A histidine ringed by nonpolar side chains and exposed loop backbone marks this site on plastocyanin A/B, a photosynthetic copper protein from parsley (Petroselinum crispum).

Target sequence: AEVKLGSDDGGLVFSPSSFTVAAGEKITFKNNAGFPHNIVFDEDEVPAGVNAEKISQPEYLNGAGETYEVTLTEKGTYKFYCEPHAGAGMKGEVTVN

Starting minibinder, 93 residues: KKFHLKRARILFEKAYGMMQNALENGDLDRAFMLMNFFRESIASLKIDVEEMVAEYPDDVSDELIESVNEALEEYGEEYEDFVEEYERVARSQ

Computed backbone of the complex, before any changes:
């Protein structure tokens, strides 16, 4: 699955912001607009036993085309956000089946 | 949902450098896009701080609030200065 950081028209968003993957399926976060973004999983909104810090990418992806890849094996819903843009609504969720 | 001032400062520093570089290279469309992202990031930071103060008042010191307000003022001034420079360059084309 591929998730854009920043929409084509300049939105501070994840695109898609809600999606489903199979356990172990690769998720690729890709900087689209070339503005800095990060991906932080909410420690209170991940399945039990999941270490949110371990799956997060707090260092910024700055340039268009930069990526962060992660695989999630525990089934459930994971919520994440871009730290500096959470107030603007840059949040997302992935469900692992 | 945690605010992180240090990482916010890094974002604004990098973004401002990108804005300056785009303008210096004459890429006005990119400069315009970046300065709009910069403005929206300031608005986002304001919202995050307001929510942090409202939801976690015991975790927010006066020193932190003052530091964030100083940063917001600084970023606002940087934005305004950049818009003026952008407009000057755009008029010269």
């Amino acid at each position: 699955a591929e998730v854009k950081l920043g929409s084509d028209d300049g939105g501070l968003v994840f695109s898609p912001s809600s999606f489903t993957v199979a356990a172990g399926e690769k998720i690729t976060f890709k900087n689209n607009a070339g503005f800095p973004h990060n991906i932080v999983f909410d420690e209170d909104e991940v399945p039990a036993g999941v270490n949110a810090e371990k799956i997060s990418q707090p260092e910024y992806l700055n340039g268009a085309g930069e990526t962060y890849e992660v695989t999630l094996t525990e089934k459930g819903t994971y919520k994440f956000y871009c730290e500096p843009h959470a107030g603007a609504g840059m949040k997302g969720e992935v469900t692992v089946n | 949902k945690k605010f992180h001032l240090k990482r916010a400062r890094i974002l604004f520093e990098k973004a401002y450098g990108m804005m300056q570089n785009a303008l210096e290279n004459g890429d006005l469309d990119r400069a315009f896009m970046l300065m709009n992202f910069f403005r929206e990031s300031i608005a986002s930071l304001k919202i995050d701080v307001e929510e942090m103060v409202a939801e976690y008042p015991d975790d927010v010191s006066d020193e932190l609030i003052e530091s964030v307000n100083e940063a917001l003022e600084e970023y606002g001034e940087e934005y305004e200065d950049f818009v003026e420079e952008y407009e000057r360059v755009a008029r010269s084309q």

All structures and outcomes here are predictions, and none has been measured. Two binder helices cover the site. Helix 1 lies against target F35, P36, Y60 and N62, while helix 2 crosses target L12, F35 and the P84 to A88 stretch that holds the histidine, H85. Each round makes substitutions in the incumbent, the best binder so far.

## Round 1

K1->W + A15->M + E40->K is predicted to be neutral, so the starting design stays. At the binder's N-terminus, W1 trades a backbone hydrogen bond to target Y81 for packing against Y81 and A86. Position 15 shifts from target F35 to P36, and K40 only grazes target L12. Gains and losses may cancel.

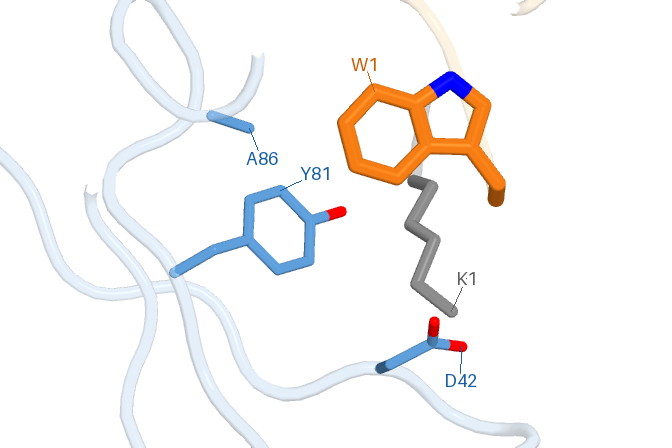
K1->W beside target D42, Y81 and A86, with the old side chain gray, the new one orange and target residues blue. In every panel, a dashed line is a polar contact in that particular model; some don't hold up in repeat predictions, and the text doesn't count them.

## Round 2

H4->E + L11->W + E40->H is predicted to destabilize the complex greatly and is discarded. W11, in helix 1, keeps leucine's partners and adds target H85 and a hydrogen bond to the P36 backbone. However, binder R7, I10 and M18 each lose packing, suggesting that the bulky ring displaces the helix. E4 and H40 make little contact and may share the blame.

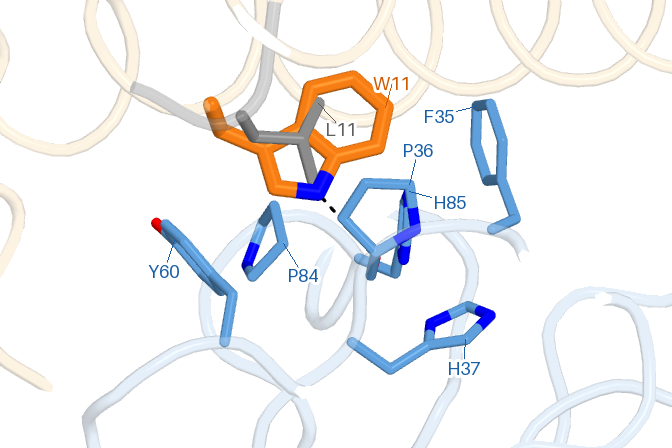
L11->W among target F35, P36, H37, Y60, P84 and H85.

## Round 3

K1->N + R7->L + S44->I gives a far poorer predicted binder, and the incumbent stands. N1 lets go of target Y81, and L7 cannot keep the salt bridge to target E83. In helix 2, I44 forfeits serine's hydrogen bonds to the backbone of target P84, G87 and A88, while binder I47 and D48 lose G87. Losing these polar anchors is the likely cost.

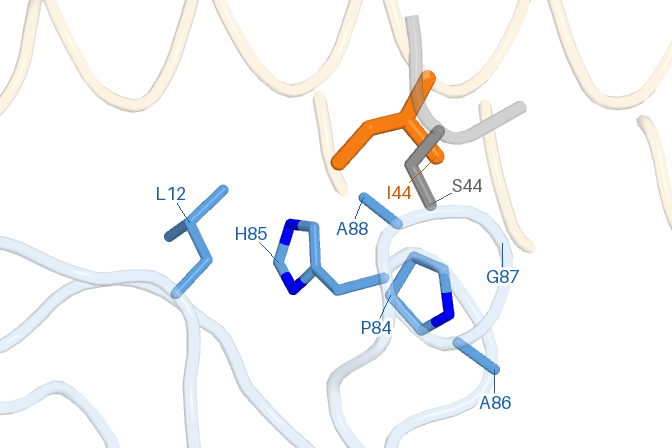
S44->I near target L12 and P84 through A88.

## Round 4

Q20->R is predicted to be slightly beneficial and enters the incumbent. Neither side chain at this helix 1 position holds a contact with the target. Elsewhere, binder M33 gains target D9 and F35, binder F37 shifts toward target P36, and binder A15 loses F35. These indirect changes do not clearly explain the gain.

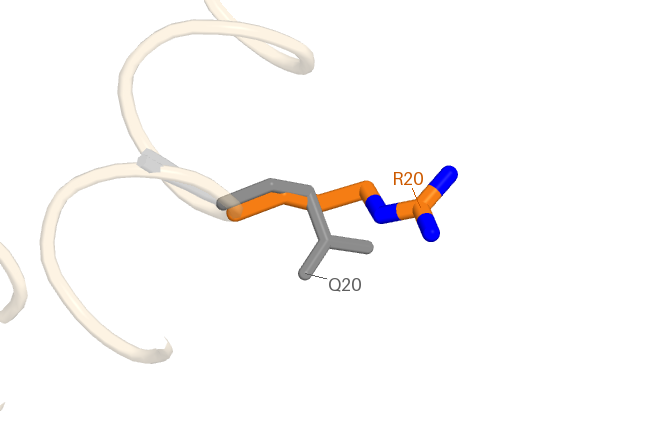
Q20->R, with no target residue close enough to draw.

## Round 5

H4->R + K14->I + E40->A leaves predicted binding about the same and is not kept. In helix 1, I14 reaches target P36 and Y60 as well as lysine's partner, N62. Binder positions 4 and 40 stay at the fringe, and S44 loses its packing against target G87.

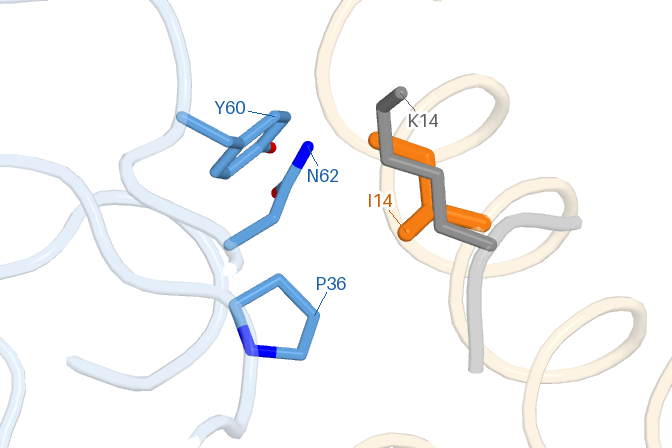
K14->I beside target P36, Y60 and N62.

## Round 6

L11->F + E40->I + S44->T is computed to be unfavorable and is dropped. F11 adds target F35 and H85, and I40 settles against target L12. T44 retains a hydroxyl but loses serine's hydrogen bonds, perhaps because a branched side chain fits poorly so near the target backbone. Its effect cannot be separated from the others.

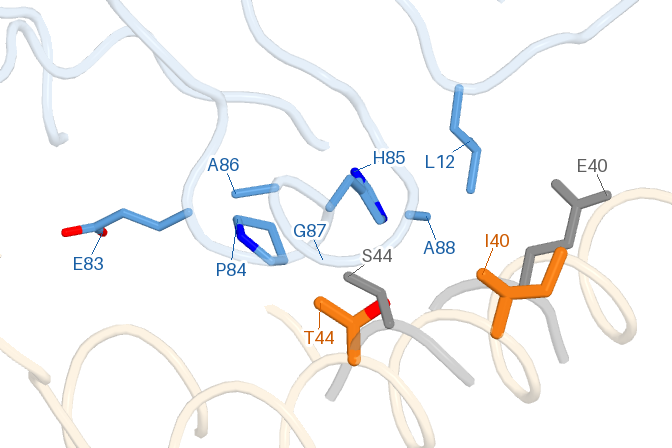
S44->T + E40->I with target L12 and E83 through A88.

## Round 7

With F32->R + M33->A + D48->N, the design is predicted to bind more tightly and becomes the incumbent. All three lie in helix 2. R32 makes no lasting contact, and binder A33 keeps target F35 but releases D9. Where D48 bonded only to the backbone of target G87, N48 also reaches those of E83 and P84. Asparagine can donate hydrogen bonds to carbonyls, which aspartate cannot, so it is a plausible but unproven source of the gain.

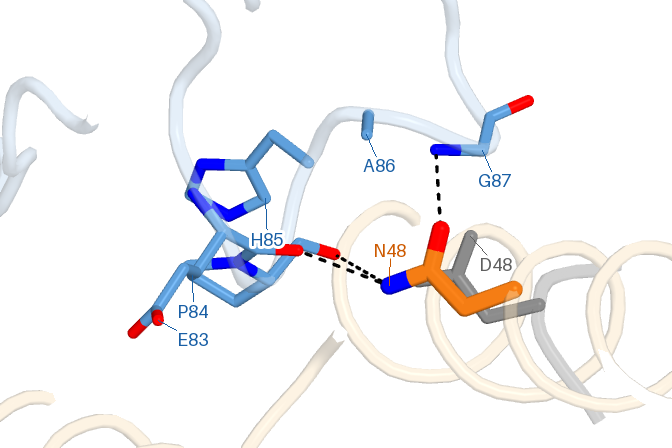
D48->N alongside target E83 through G87.

## Round 8

K14->I alone is predicted to be neutral, leaving the incumbent in place. Isoleucine again adds target P36 and Y60, but a wider nonpolar contact does not automatically improve a design.

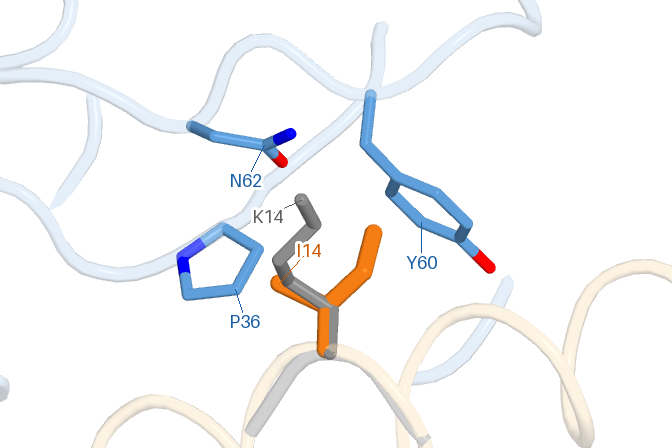
K14->I near target P36, Y60 and N62.

## Round 9

I10->V makes no appreciable difference to predicted binding and is not adopted. Valine still rests against target Y60 from helix 1, so isoleucine's extra carbon appears dispensable.

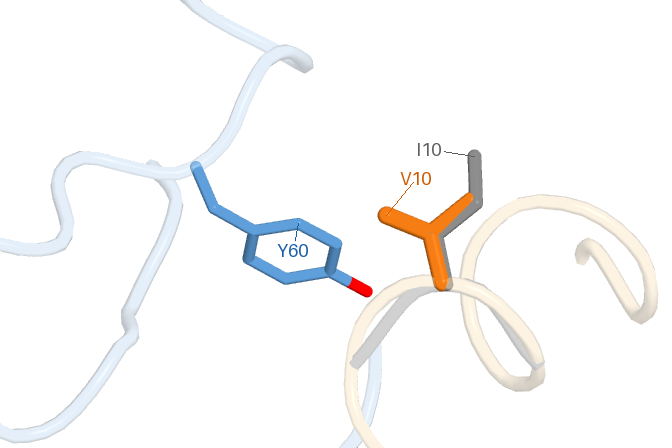
I10->V next to target Y60.

## Round 10

K14->I + M35->A + E55->R is predicted to stabilize the complex slightly, and all three carry forward. I14 again spans target P36, Y60 and N62, while A35 and R55, in helix 2, have no steady partners. Binder K1 leaves the like-charged target K91 and pairs with D44. Since I14 alone was neutral, the other substitutions probably contribute, possibly by making the binder more positive near an acidic target patch.

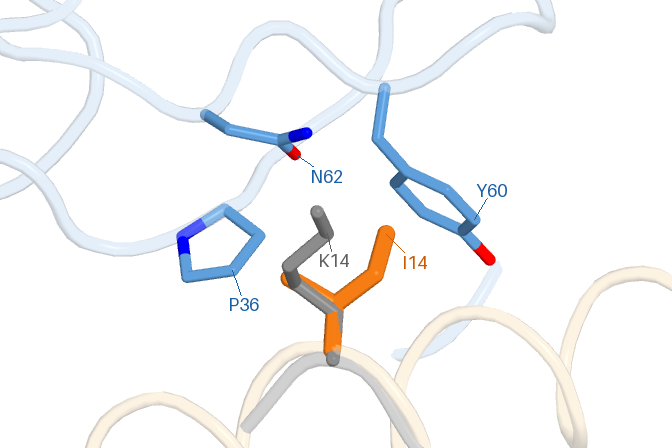
K14->I with target P36, Y60 and N62.

## Round 11

F37->L is computed to be neutral, and the incumbent keeps phenylalanine. From helix 2, leucine holds target L12 and F35 but no longer reaches P36, H37 or H85. Covering the first two may be enough.

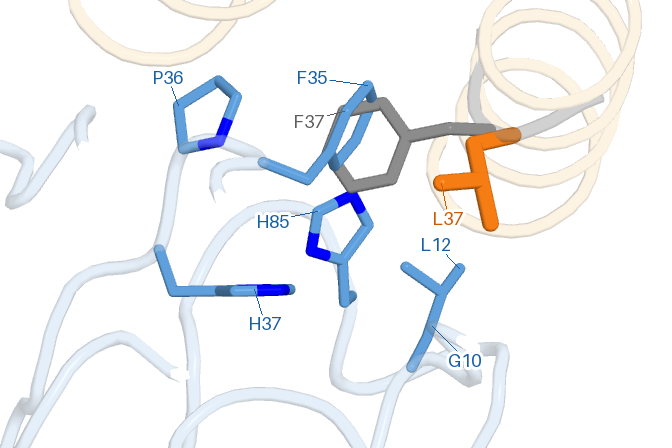
F37->L among target G10, L12, F35, P36, H37 and H85.

## Round 12

L11->M + S44->D + N48->H is predicted to be strongly deleterious and is rejected. M11 loses target P36 and H85. D44 keeps hydrogen bonds to target G87 and A88 but loses the one to P84, and H48 gives up asparagine's backbone bonds entirely. Placing a carboxylate near backbone carbonyls probably adds to the cost.

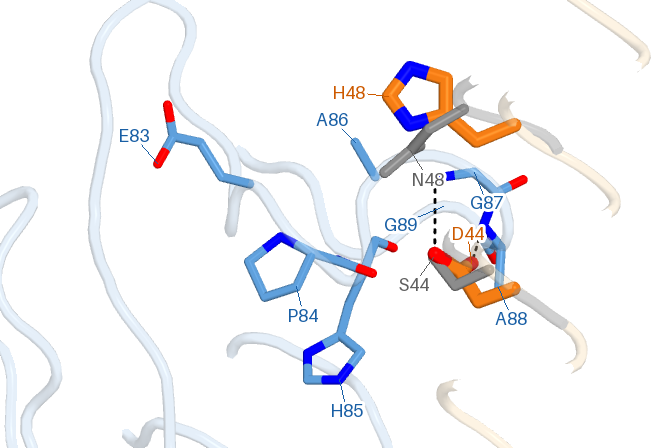
S44->D + N48->H beside target E83 through G89.

## Round 13

H4->Y yields a slightly poorer predicted binder and is set aside. Tyrosine, in the N-terminal loop, leans on target E83, which histidine only brushed. Binder K1 swaps its salt bridge with target D42 for one with E43. The contacts offer no clear reason for the decline.

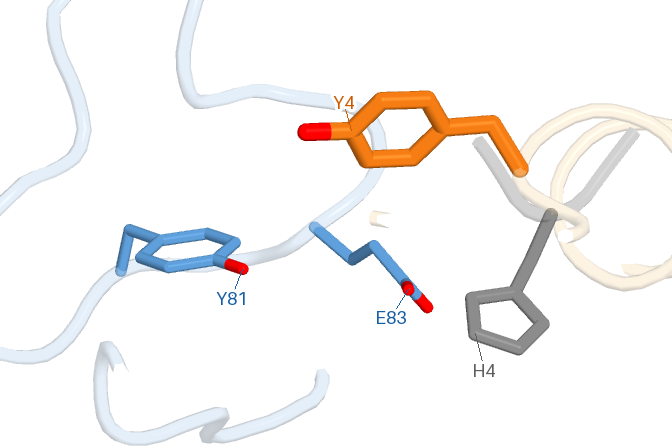
H4->Y near target Y81 and E83.

## Round 14

After N25->D + A33->M + N48->S, the design is predicted to bind more weakly, so the incumbent remains. D25 sits off the interface, and M33 loses alanine's contact with target F35. S48 bonds to the backbone of target G87 but not E83 or P84, probably because it is too short. This agrees with round 7, although positions 33 and 48 again change together.

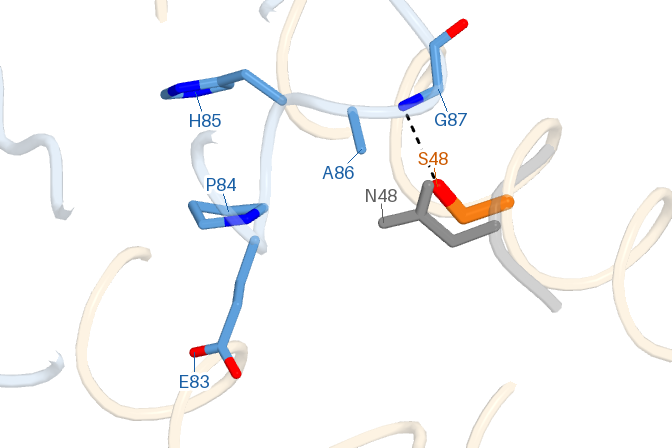
N48->S alongside target E83 through G87.

## Round 15

I14->H + F37->E + I47->L is computed to be highly unfavorable and is discarded. No reliable binding arrangement emerges, so the new contacts are unknown. Binder F37 had covered target L12, F35 and P36, and burying a charge on that nonpolar surface is a likely cause, though the other substitutions may matter too.

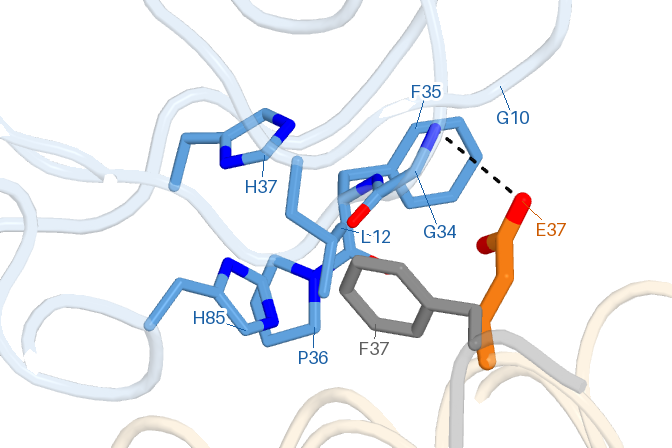
F37->E with target G10, L12, G34 through H37, and H85.

## Round 16

L34->Y + E40->M + S41->T is predicted to destabilize the complex slightly and is not kept. Along helix 2, Y34 adds a hydrogen bond to the backbone of target G34, M40 stays on L12, and T41 preserves the hydrogen bond to H85. Binder L11 loses H85 and K1 changes acidic partners, but no single cause stands out.

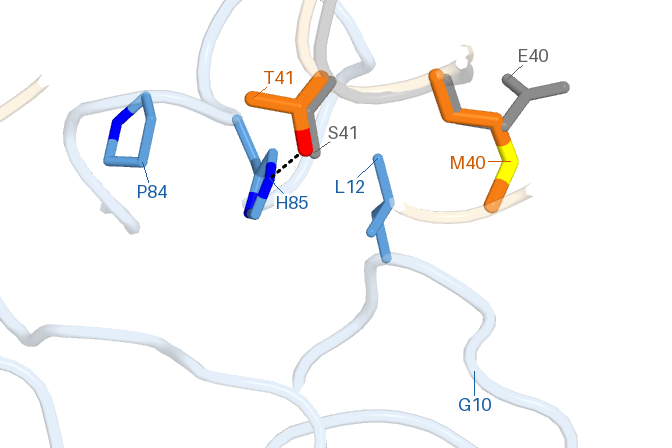
S41->T + E40->M near target G10, L12, P84 and H85.

## Round 17

L11->M alone is predicted to be deleterious, and leucine stays. Methionine retains target P36, Y60 and P84 but exchanges H85 for F35. Binder I14 also loses Y60, and K1 loses its salt bridges. Leucine's compact, branched shape seems to suit this hollow better than a flexible chain.

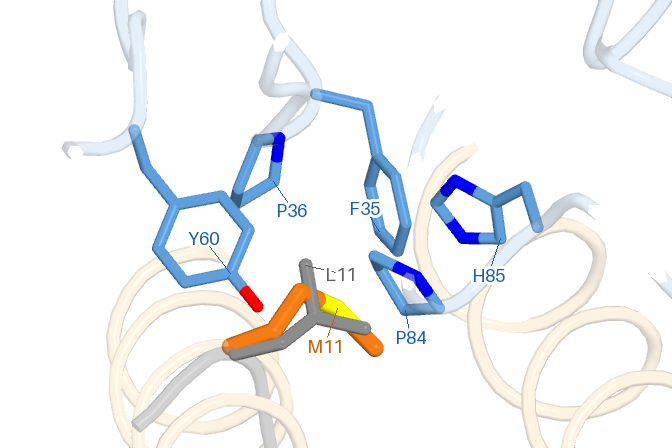
L11->M among target F35, P36, Y60, P84 and H85.

## The final design

The best design is the incumbent from round 10, a far better predicted binder than the start. It carries K14->I + Q20->R + F32->R + M33->A + M35->A + D48->N + E55->R.

Final sequence: KKFHLKRARILFEIAYGMMRNALENGDLDRARALANFFRESIASLKINVEEMVARYPDDVSDELIESVNEALEEYGEEYEDFVEEYERVARSQ

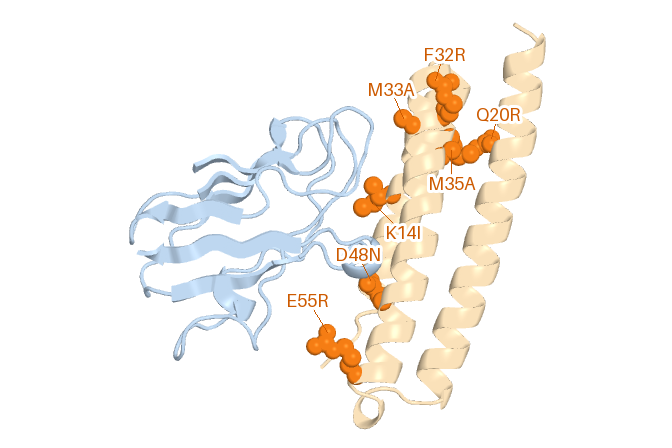
The final complex, with the target pale blue, the binder pale orange and side chains that differ from the start as orange spheres.

## What the target wants

The predictions favor a fitted nonpolar center. Leucine at binder position 11 sits among target P36, Y60, P84 and H85, and every design that replaces it fares worse. Position 37 takes phenylalanine or leucine over target L12 and F35. Positions 10 and 14 tolerate some variation, as does the peripheral position 40.

Beside that center, they favor small, neutral hydrogen-bonding groups: binder S41 toward target H85, and S44 and N48 toward the target backbone between E83 and A88. The favored designs also keep R7 paired with target E83 and place alanine at position 33 against target F35. These preferences rest on combined substitutions and are less certain individually.

The predictions argue against bulkier or more flexible residues at 11, branching at 44, acidic residues at 37 or 44, and trading hydrogen bonds to the target backbone for extra packing.